# A nanobody against a DUF3576 domain

The surface that this nanobody covered was built from helices, neighbouring strands and the loops at their edge, and it mixed aromatic and small nonpolar side chains with polar and charged ones. It belonged to a DUF3576 domain-containing protein from Alphaproteobacteria. All structures and shifts in binding described here were computed predictions, not experimental observations.

Target sequence: MLGSGPRATAPDAGIGVNAFLWRASLDTLSFMPLEQIDPFGGVIITDWYANPEAPEERFKATVYVLDSRLRADALSVQLFRQARNPSTGDWTDVVVDQGTRIQVENAILTRARQMRISQLPGS

Starting nanobody: QLQLVESGGGLVQAGGSMRLSCAASGSLNLYKMGWHRQAPGKQRELVAAIFLAATDYDDSVKGRFTISRDNTKNTVYLQMNSLKVEDTAVYYCARKSIWGDEYSYWGQGTQVTVSS

A model of the two together, with the target as the first chain:
Amino acid sequence: MLGSGPRATAPDAGIGVNAFLWRASLDTLSFMPLEQIDPFGGVIITDWYANPEAPEERFKATVYVLDSRLRADALSVQLFRQARNPSTGDWTDVVVDQGTRIQVENAILTRARQMRISQLPGS
Amino acid sequence: QLQLVESGGGLVQAGGSMRLSCAASGSLNLYKMGWHRQAPGKQRELVAAIFLAATDYDDSVKGRFTISRDNTKNTVYLQMNSLKVEDTAVYYCARKSIWGDEYSYWGQGTQVTVSS
Repeated sequence: MLGSGPRATAPDAGIGVNAFLWRASLDTLSFMPLEQIDPFGGVIITDWYANPEAPEERFKATVYVLDSRLRADALSVQLFRQARNPSTGDWTDVVVDQGTRIQVENAILTRARQMRISQLPGS
Repeated sequence: QLQLVESGGGLVQAGGSMRLSCAASGSLNLYKMGWHRQAPGKQRELVAAIFLAATDYDDSVKGRFTISRDNTKNTVYLQMNSLKVEDTAVYYCARKSIWGDEYSYWGQGTQVTVSS
């Protein structure tokens, strides 16, 4: 039996992810298909999503939950946006403004705080 | 083409409650939705906004009004409690793209009249 297996990480290494931020991230992005979820690493990667009314643009997000505390700096969202060239059908990257990333991060943070409040005694 | 249809307005006594609805003909994902109001002789003002779970309110309505949305019905709501005469206005639902700076689609509006 090999004692050097790749699973020798400490059990408390998974405590670094705030549960409210994690749940809020999943809830907030639930309209999108998910490509990969790593609850111990605090990573959510969506697949591409396009609103049915605007199929020529699509959106993808990667969410990192970086800290065990419910704080704005414990959440990092990376957004990707593409538009389809109607002539070729190819997808090309479109710049995503930092203000848009901040709006998504704020939405997740707000949801996480709502979830926290709903679990308080007497709330 | 997107259509926004407000409903739920009417006459209500001060201190009363009313719920406005804004039904959209398309998906609200990736859009910021706002309730605006215009009182006689005044400019249109943002009252409440919602993007995903994030909400924001004008100070004059904070604690009395609640904005919410139902993505399965593509509908946004404004629950208005403890209504005051100064809340009398035409209320408009509007949509802003997450990628844009301006509300670009507007409903026709619904009248809310608060009597003393």

Numbering runs sequentially along each chain and follows no antibody scheme. Of the three binding loops, CDR1 lay against target Phe31, Tyr49, Asn51, Glu53 and Phe59. CDR2 covered the helical face around target Ala107, and CDR3 reached from target Thr100 to the strands. Each mutant was made from the current lead, initially the starting design.

## The loop edge and the strands

Asn29Glu changed a CDR1 residue that rested against target Phe31 and hydrogen-bonded through its backbone to target Asn51. The mutant was predicted to underperform the current lead. No reliable bound arrangement emerged, but a longer, negatively charged side chain may have been a poor neighbour for the aromatic ring.

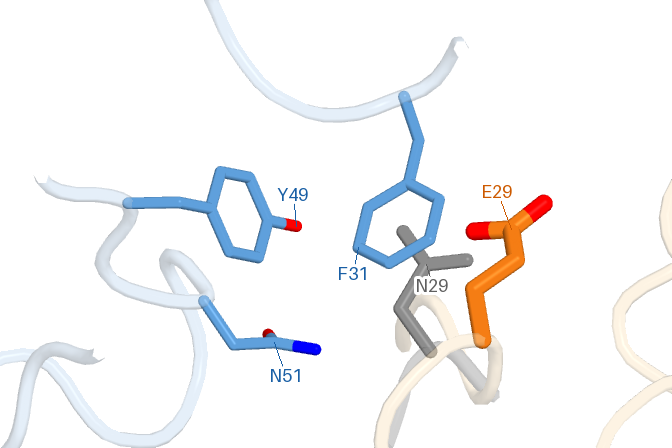
Asn29Glu, with the old side chain in gray, the new one in orange, and target Phe31, Tyr49 and Asn51 in blue. These views use one predicted model apiece and draw its polar contacts as dashes; the discussion ignores those that don't recur across predictions.

Trp99Gln replaced the CDR3 indole that spanned target Phe59, Arg81, Val96 and Thr100. After this change, the binder showed a loss in predicted affinity, and its placement became uncertain. Glutamine retained a hydrogen-bond donor but probably lacked the broad, flat surface needed to cover this patch.

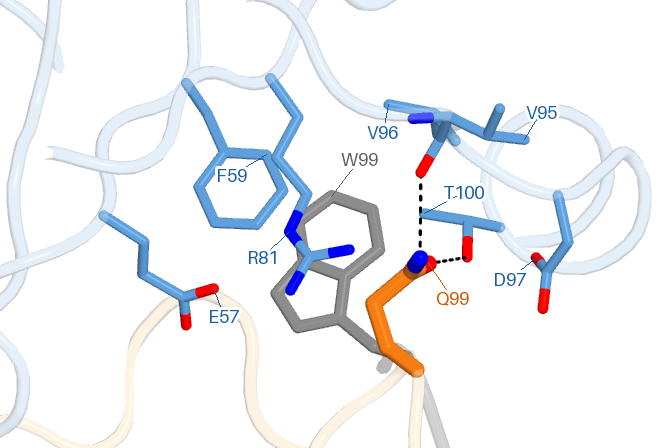
Trp99Gln among target residues including Phe59, Arg81, Val96 and Thr100.

## The helical face and its margins

Ala53Ser added a hydroxyl to a CDR2 side chain that touched target Arg111. In the model, it left the binder about as able to bind as before, and it was not kept. The serine hydrogen-bonded to the backbone of target Ala107, and binder Leu52 gained contact with target Phe31. The cost of drawing the hydroxyl out of water may have offset these additions.

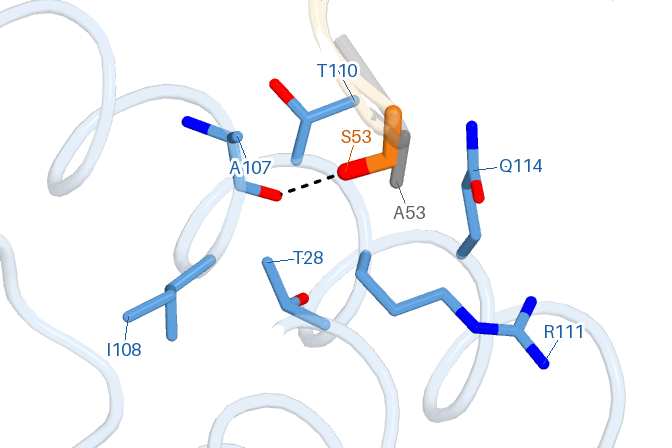
Ala53Ser near target residues including Ala107, Thr110 and Arg111.

Gly26Ile placed a side chain at a CDR1 position that only grazed target Glu53. Given this change, binding was expected to be greatly diminished. The complex could not be modelled with confidence. Glycine permits backbone angles that isoleucine resists, so its value may have lain in shaping the loop.

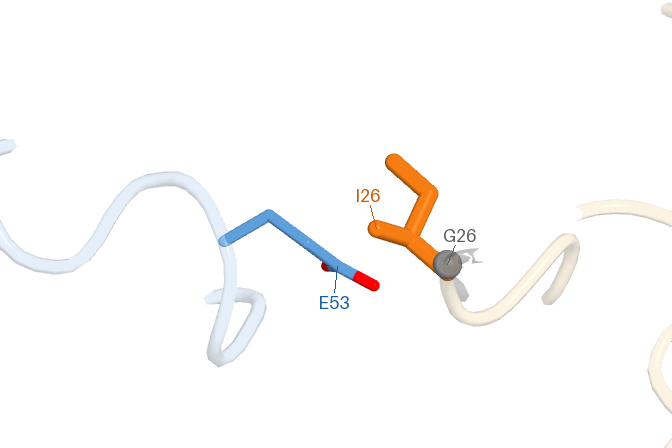
Gly26Ile, superimposed on the earlier design's pose, beside target Glu53.

Asn29Tyr put an aromatic ring at the CDR1 position that met target Phe31 and Asn51. The mutant was predicted to engage the target less strongly than the current lead did. Its contacts remained unresolved. Although two rings can stack favorably, there may have been too little room for tyrosine here.

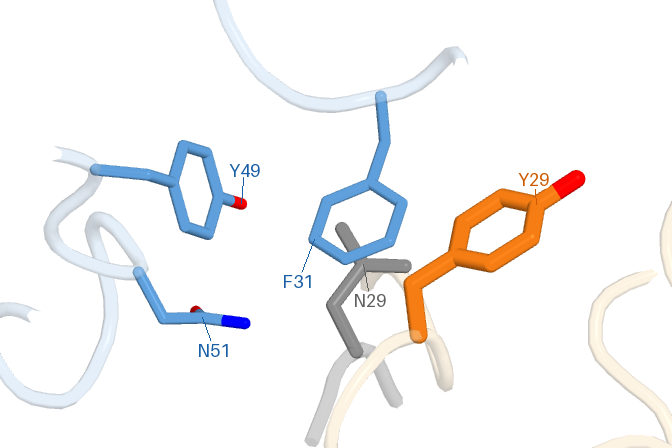
Asn29Tyr beside target Phe31, Tyr49 and Asn51.

Phe51Ile exchanged the CDR2 ring that lay across target Gln103, Val104 and Ala107. Relative to the current lead, it made the computed interaction much weaker, with no dependable binding geometry. Isoleucine is also hydrophobic, which suggested that the ring's reach and flat shape mattered on this helix.

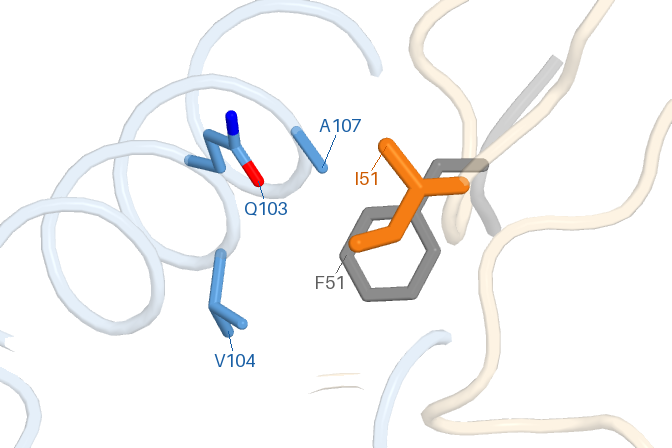
Phe51Ile facing target Gln103, Val104 and Ala107.

Asn29Val substituted a compact nonpolar residue for the asparagine beside target Phe31 and Asn51. When assessed, the binder fell far short of the current lead in predicted binding and could not be placed reliably. With charged, aromatic and branched replacements all losing ground, asparagine seemed to suit both the available space and the local turn of CDR1.

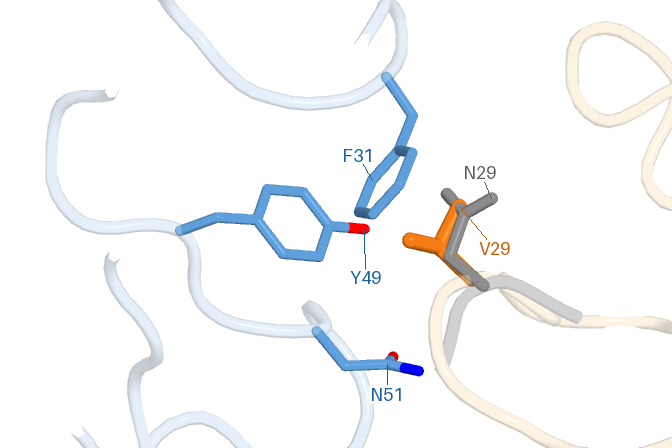
Asn29Val beside target Phe31, Tyr49 and Asn51.

Leu52Ile moved the branch point of a CDR2 side chain seated against target Thr28 and Ala107. The change brought a large loss in modelled affinity and left the new contacts uncertain. Because the two residues are isomers, shape was the likely cause: branching next to the backbone may have crowded the loop or spoiled its fit against the helices.

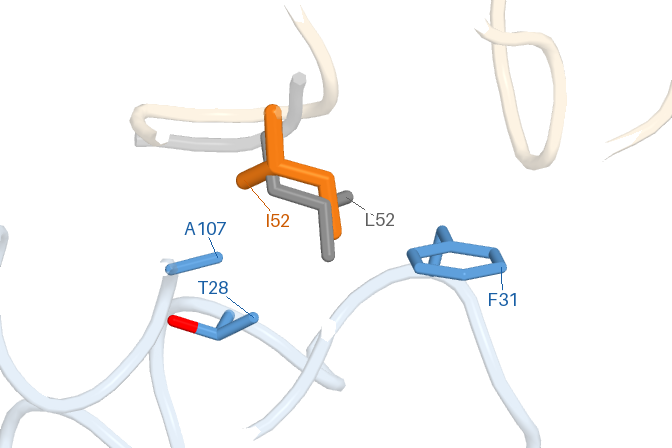
Leu52Ile facing target Thr28, Phe31 and Ala107.

## The strand patch under CDR3

Trp99Ile put an aliphatic side chain where the indole had covered target Phe59, Arg81, Val96 and Thr100. It was predicted to leave the binder far less able to bind, and no convincing complex was obtained. Nonpolar character alone apparently could not replace a ring system wide enough to bridge strand, loop and helix.

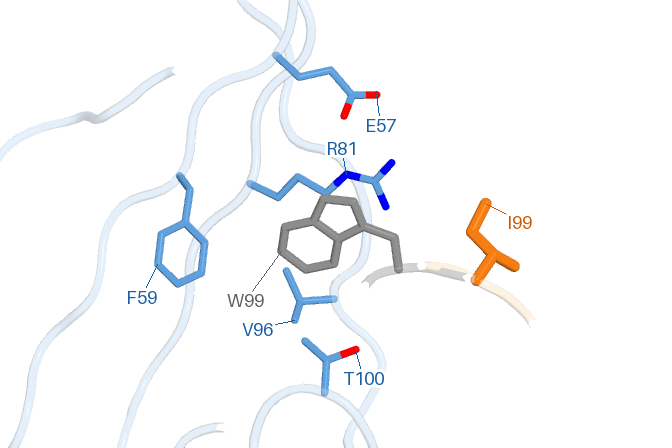
Trp99Ile, overlaid on the earlier design's pose, with target Glu57, Phe59, Arg81, Val96 and Thr100.

Trp99Asn offered the same target patch a short amide in place of the indole. The model expected sharply diminished binding and did not settle on an orientation. Asparagine is shorter than glutamine and presumably left still more surface uncovered. All three replacements pointed to a need for tryptophan's size and flatness.

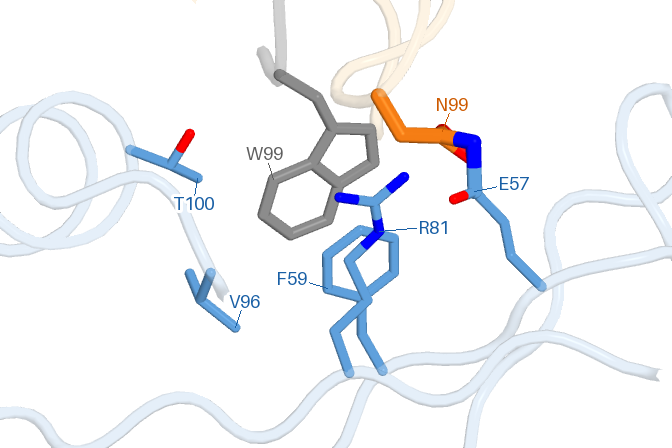
Trp99Asn with target Glu57, Phe59, Arg81, Val96 and Thr100.

## The helices and loops under CDR2 and CDR1

Ala54Ser altered a CDR2 methyl group that sat against target Ala107. In the calculation, the mutant engaged the target less strongly than the current lead did, and its position was poorly defined. A hydroxyl facing the target's methyl group may have given up water without finding another partner.

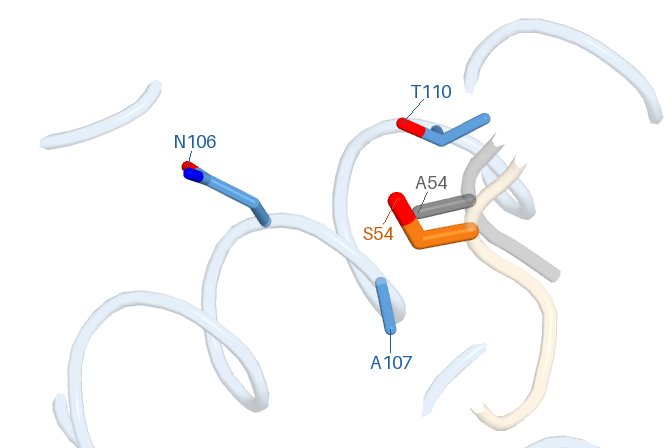
Ala54Ser near target Asn106, Ala107 and Thr110.

Ser27Ile changed the CDR1 residue whose backbone hydrogen-bonded to target Glu53. It made the predicted interaction much weaker than that of the current lead, and whether the bond survived could not be established. A backbone bond still depends on loop shape, which a bulky, branched side chain could have disturbed.

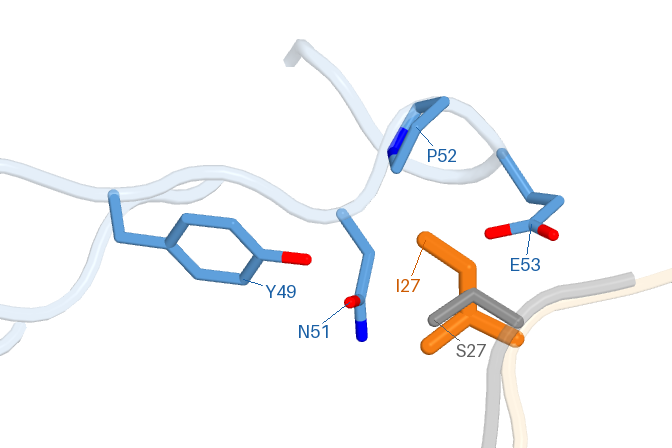
Ser27Ile, superimposed on the earlier design's pose, with target Tyr49, Asn51, Pro52 and Glu53.

Leu52Phe introduced a ring where leucine touched target Thr28 and Ala107. This mutant outperformed the current lead in predicted binding and took its place. Phenylalanine kept both contacts and also reached target Phe31. Unlike isoleucine, it preserved an unbranched first side-chain carbon, and its larger surface probably filled the site more completely.

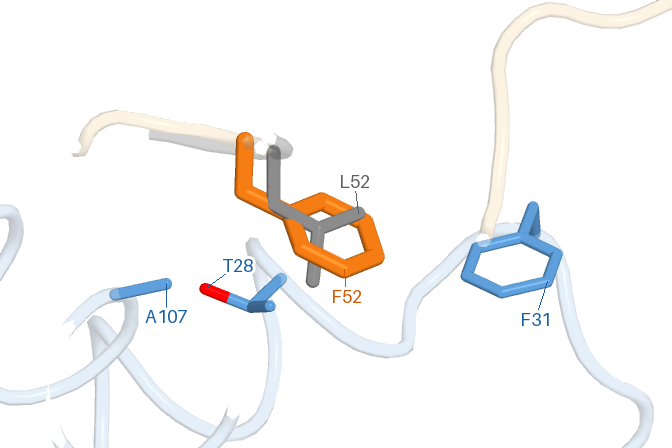
Leu52Phe facing target Thr28, Phe31 and Ala107.

Tyr31His, made with Phe52 in place, altered a CDR1 residue that only brushed target Asn51. Afterwards, the binder showed a loss in computed affinity, even though the histidine formed a hydrogen bond to that asparagine. The contacts did not explain the result; tyrosine may have helped to support the binder's own loops.

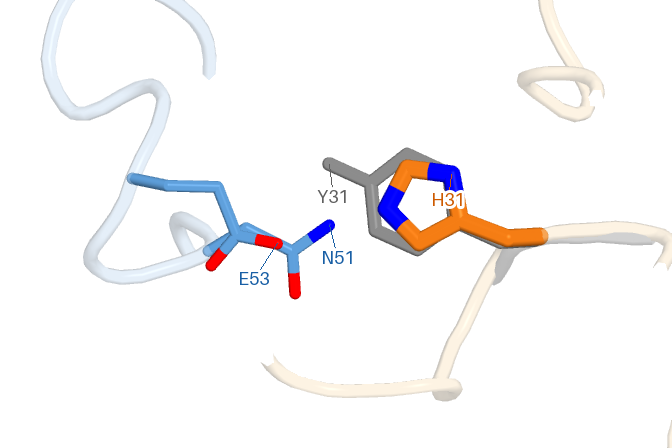
Tyr31His beside target Asn51 and Glu53.

Ala53Ser was then tried in the Phe52 background, where the alanine still touched target Arg111. This time it was predicted to leave the binder less able to bind. Serine kept that contact but lacked the hydrogen bond to target Ala107 found earlier. The neighbouring ring may have shifted the loop enough to leave the hydroxyl's cost unpaid, so that a once neutral change became unfavorable.

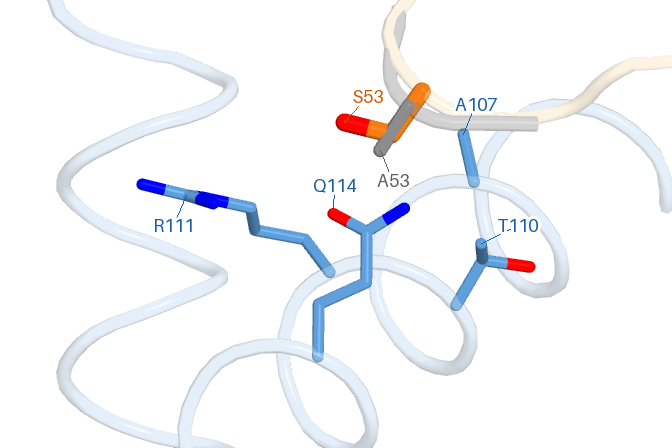
Ala53Ser near target Ala107, Thr110, Arg111 and Gln114.

Leu30Met changed the CDR1 residue nestled among target Phe31, Tyr49 and Phe59. Given this change, the model expected improved binding, and the mutant became the current lead. Methionine retained both phenylalanine contacts and lost the tyrosine, while binder Ile98 gained contact with target Gln103. The flexible, sulfur-containing chain may have fitted the rings better and let CDR3 settle closer.

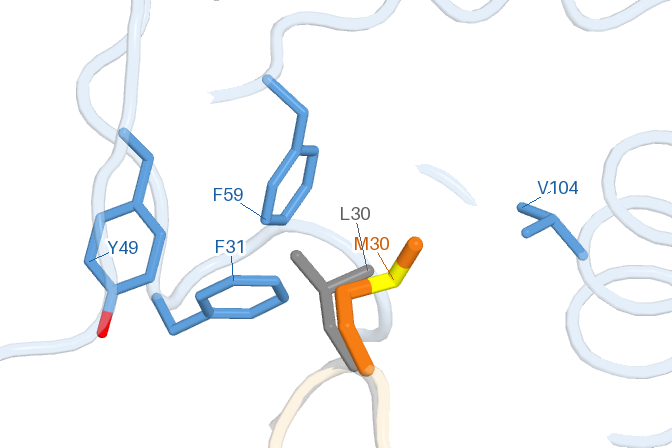
Leu30Met among target Phe31, Tyr49, Phe59 and Val104.

Ala53Lys lengthened a side chain that, in the lead carrying Met30 and Phe52, touched target Thr110 and Arg111. The mutant was predicted to engage the target far less strongly, with no trustworthy bound structure. Crowding and a positive charge near the arginine were both plausible causes. Together with the serine mutants, this suggested a site suited to a small nonpolar residue.

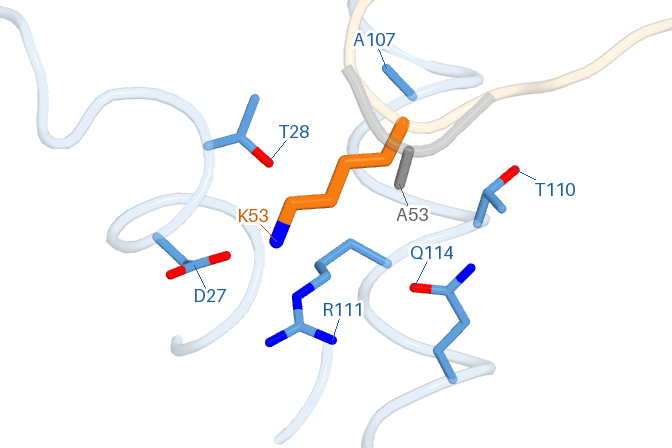
Ala53Lys, overlaid on the earlier design's pose, near target residues including Asp27, Thr110 and Arg111.

Lys32Val replaced a charged CDR1 residue that made only glancing contact with target Gln103. Relative to the current lead, it made the modelled interaction stronger, and it was kept. Valine touched the glutamine just as lightly, so direct contacts did not account for the gain. Removing a flexible, charged side chain may have steadied the surrounding loops.

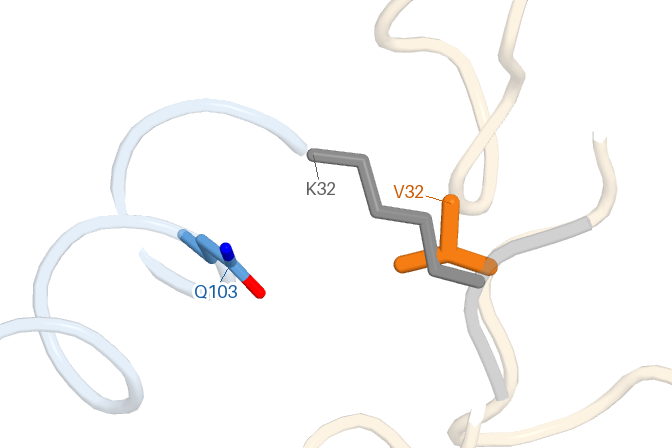
Lys32Val beside target Gln103.

## The interface as a whole

The best design overall was Leu30Met/Lys32Val/Leu52Phe. It was predicted to bind far better than the starting nanobody, and its interface was modelled with confidence.

Final nanobody: QLQLVESGGGLVQAGGSMRLSCAASGSLNMYVMGWHRQAPGKQRELVAAIFFAATDYDDSVKGRFTISRDNTKNTVYLQMNSLKVEDTAVYYCARKSIWGDEYSYWGQGTQVTVSS

In this complex, binder Arg95 formed a salt bridge with target Glu53, and binder Trp99 also reached target Leu79. Binder Asn29 still lay against target Phe31, though without its initial backbone hydrogen bond. None of these differences could be assigned to a single change.

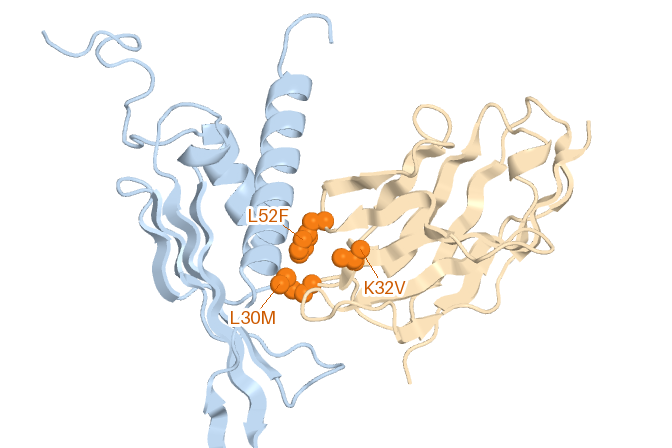
The final complex, with the target in pale blue, the binder in pale orange and the side chains that differ from the start as orange spheres.

The predictions favored a binder with broad aromatic side chains at three positions: Trp99 over the strand patch, Phe51 along the helix at target Gln103 to Ala107, and Phe52 against target Thr28, Phe31 and Ala107. They preferred flexible Met30 against the target's phenylalanines, small Ala53 and Ala54 on the helical face, and valine over lysine at binder position 32. Elsewhere in CDR1, they favored keeping Gly26, Ser27, Asn29 and Tyr31, probably in part for loop shape.

They disfavored removing the rings at binder positions 51 and 99, branching close to the backbone at 26, 27, 29 and 52, and adding polarity at 53 and 54 or a long cation at 53. A new hydrogen bond was not enough to improve predicted binding, which appeared to depend more on well-shaped nonpolar contact.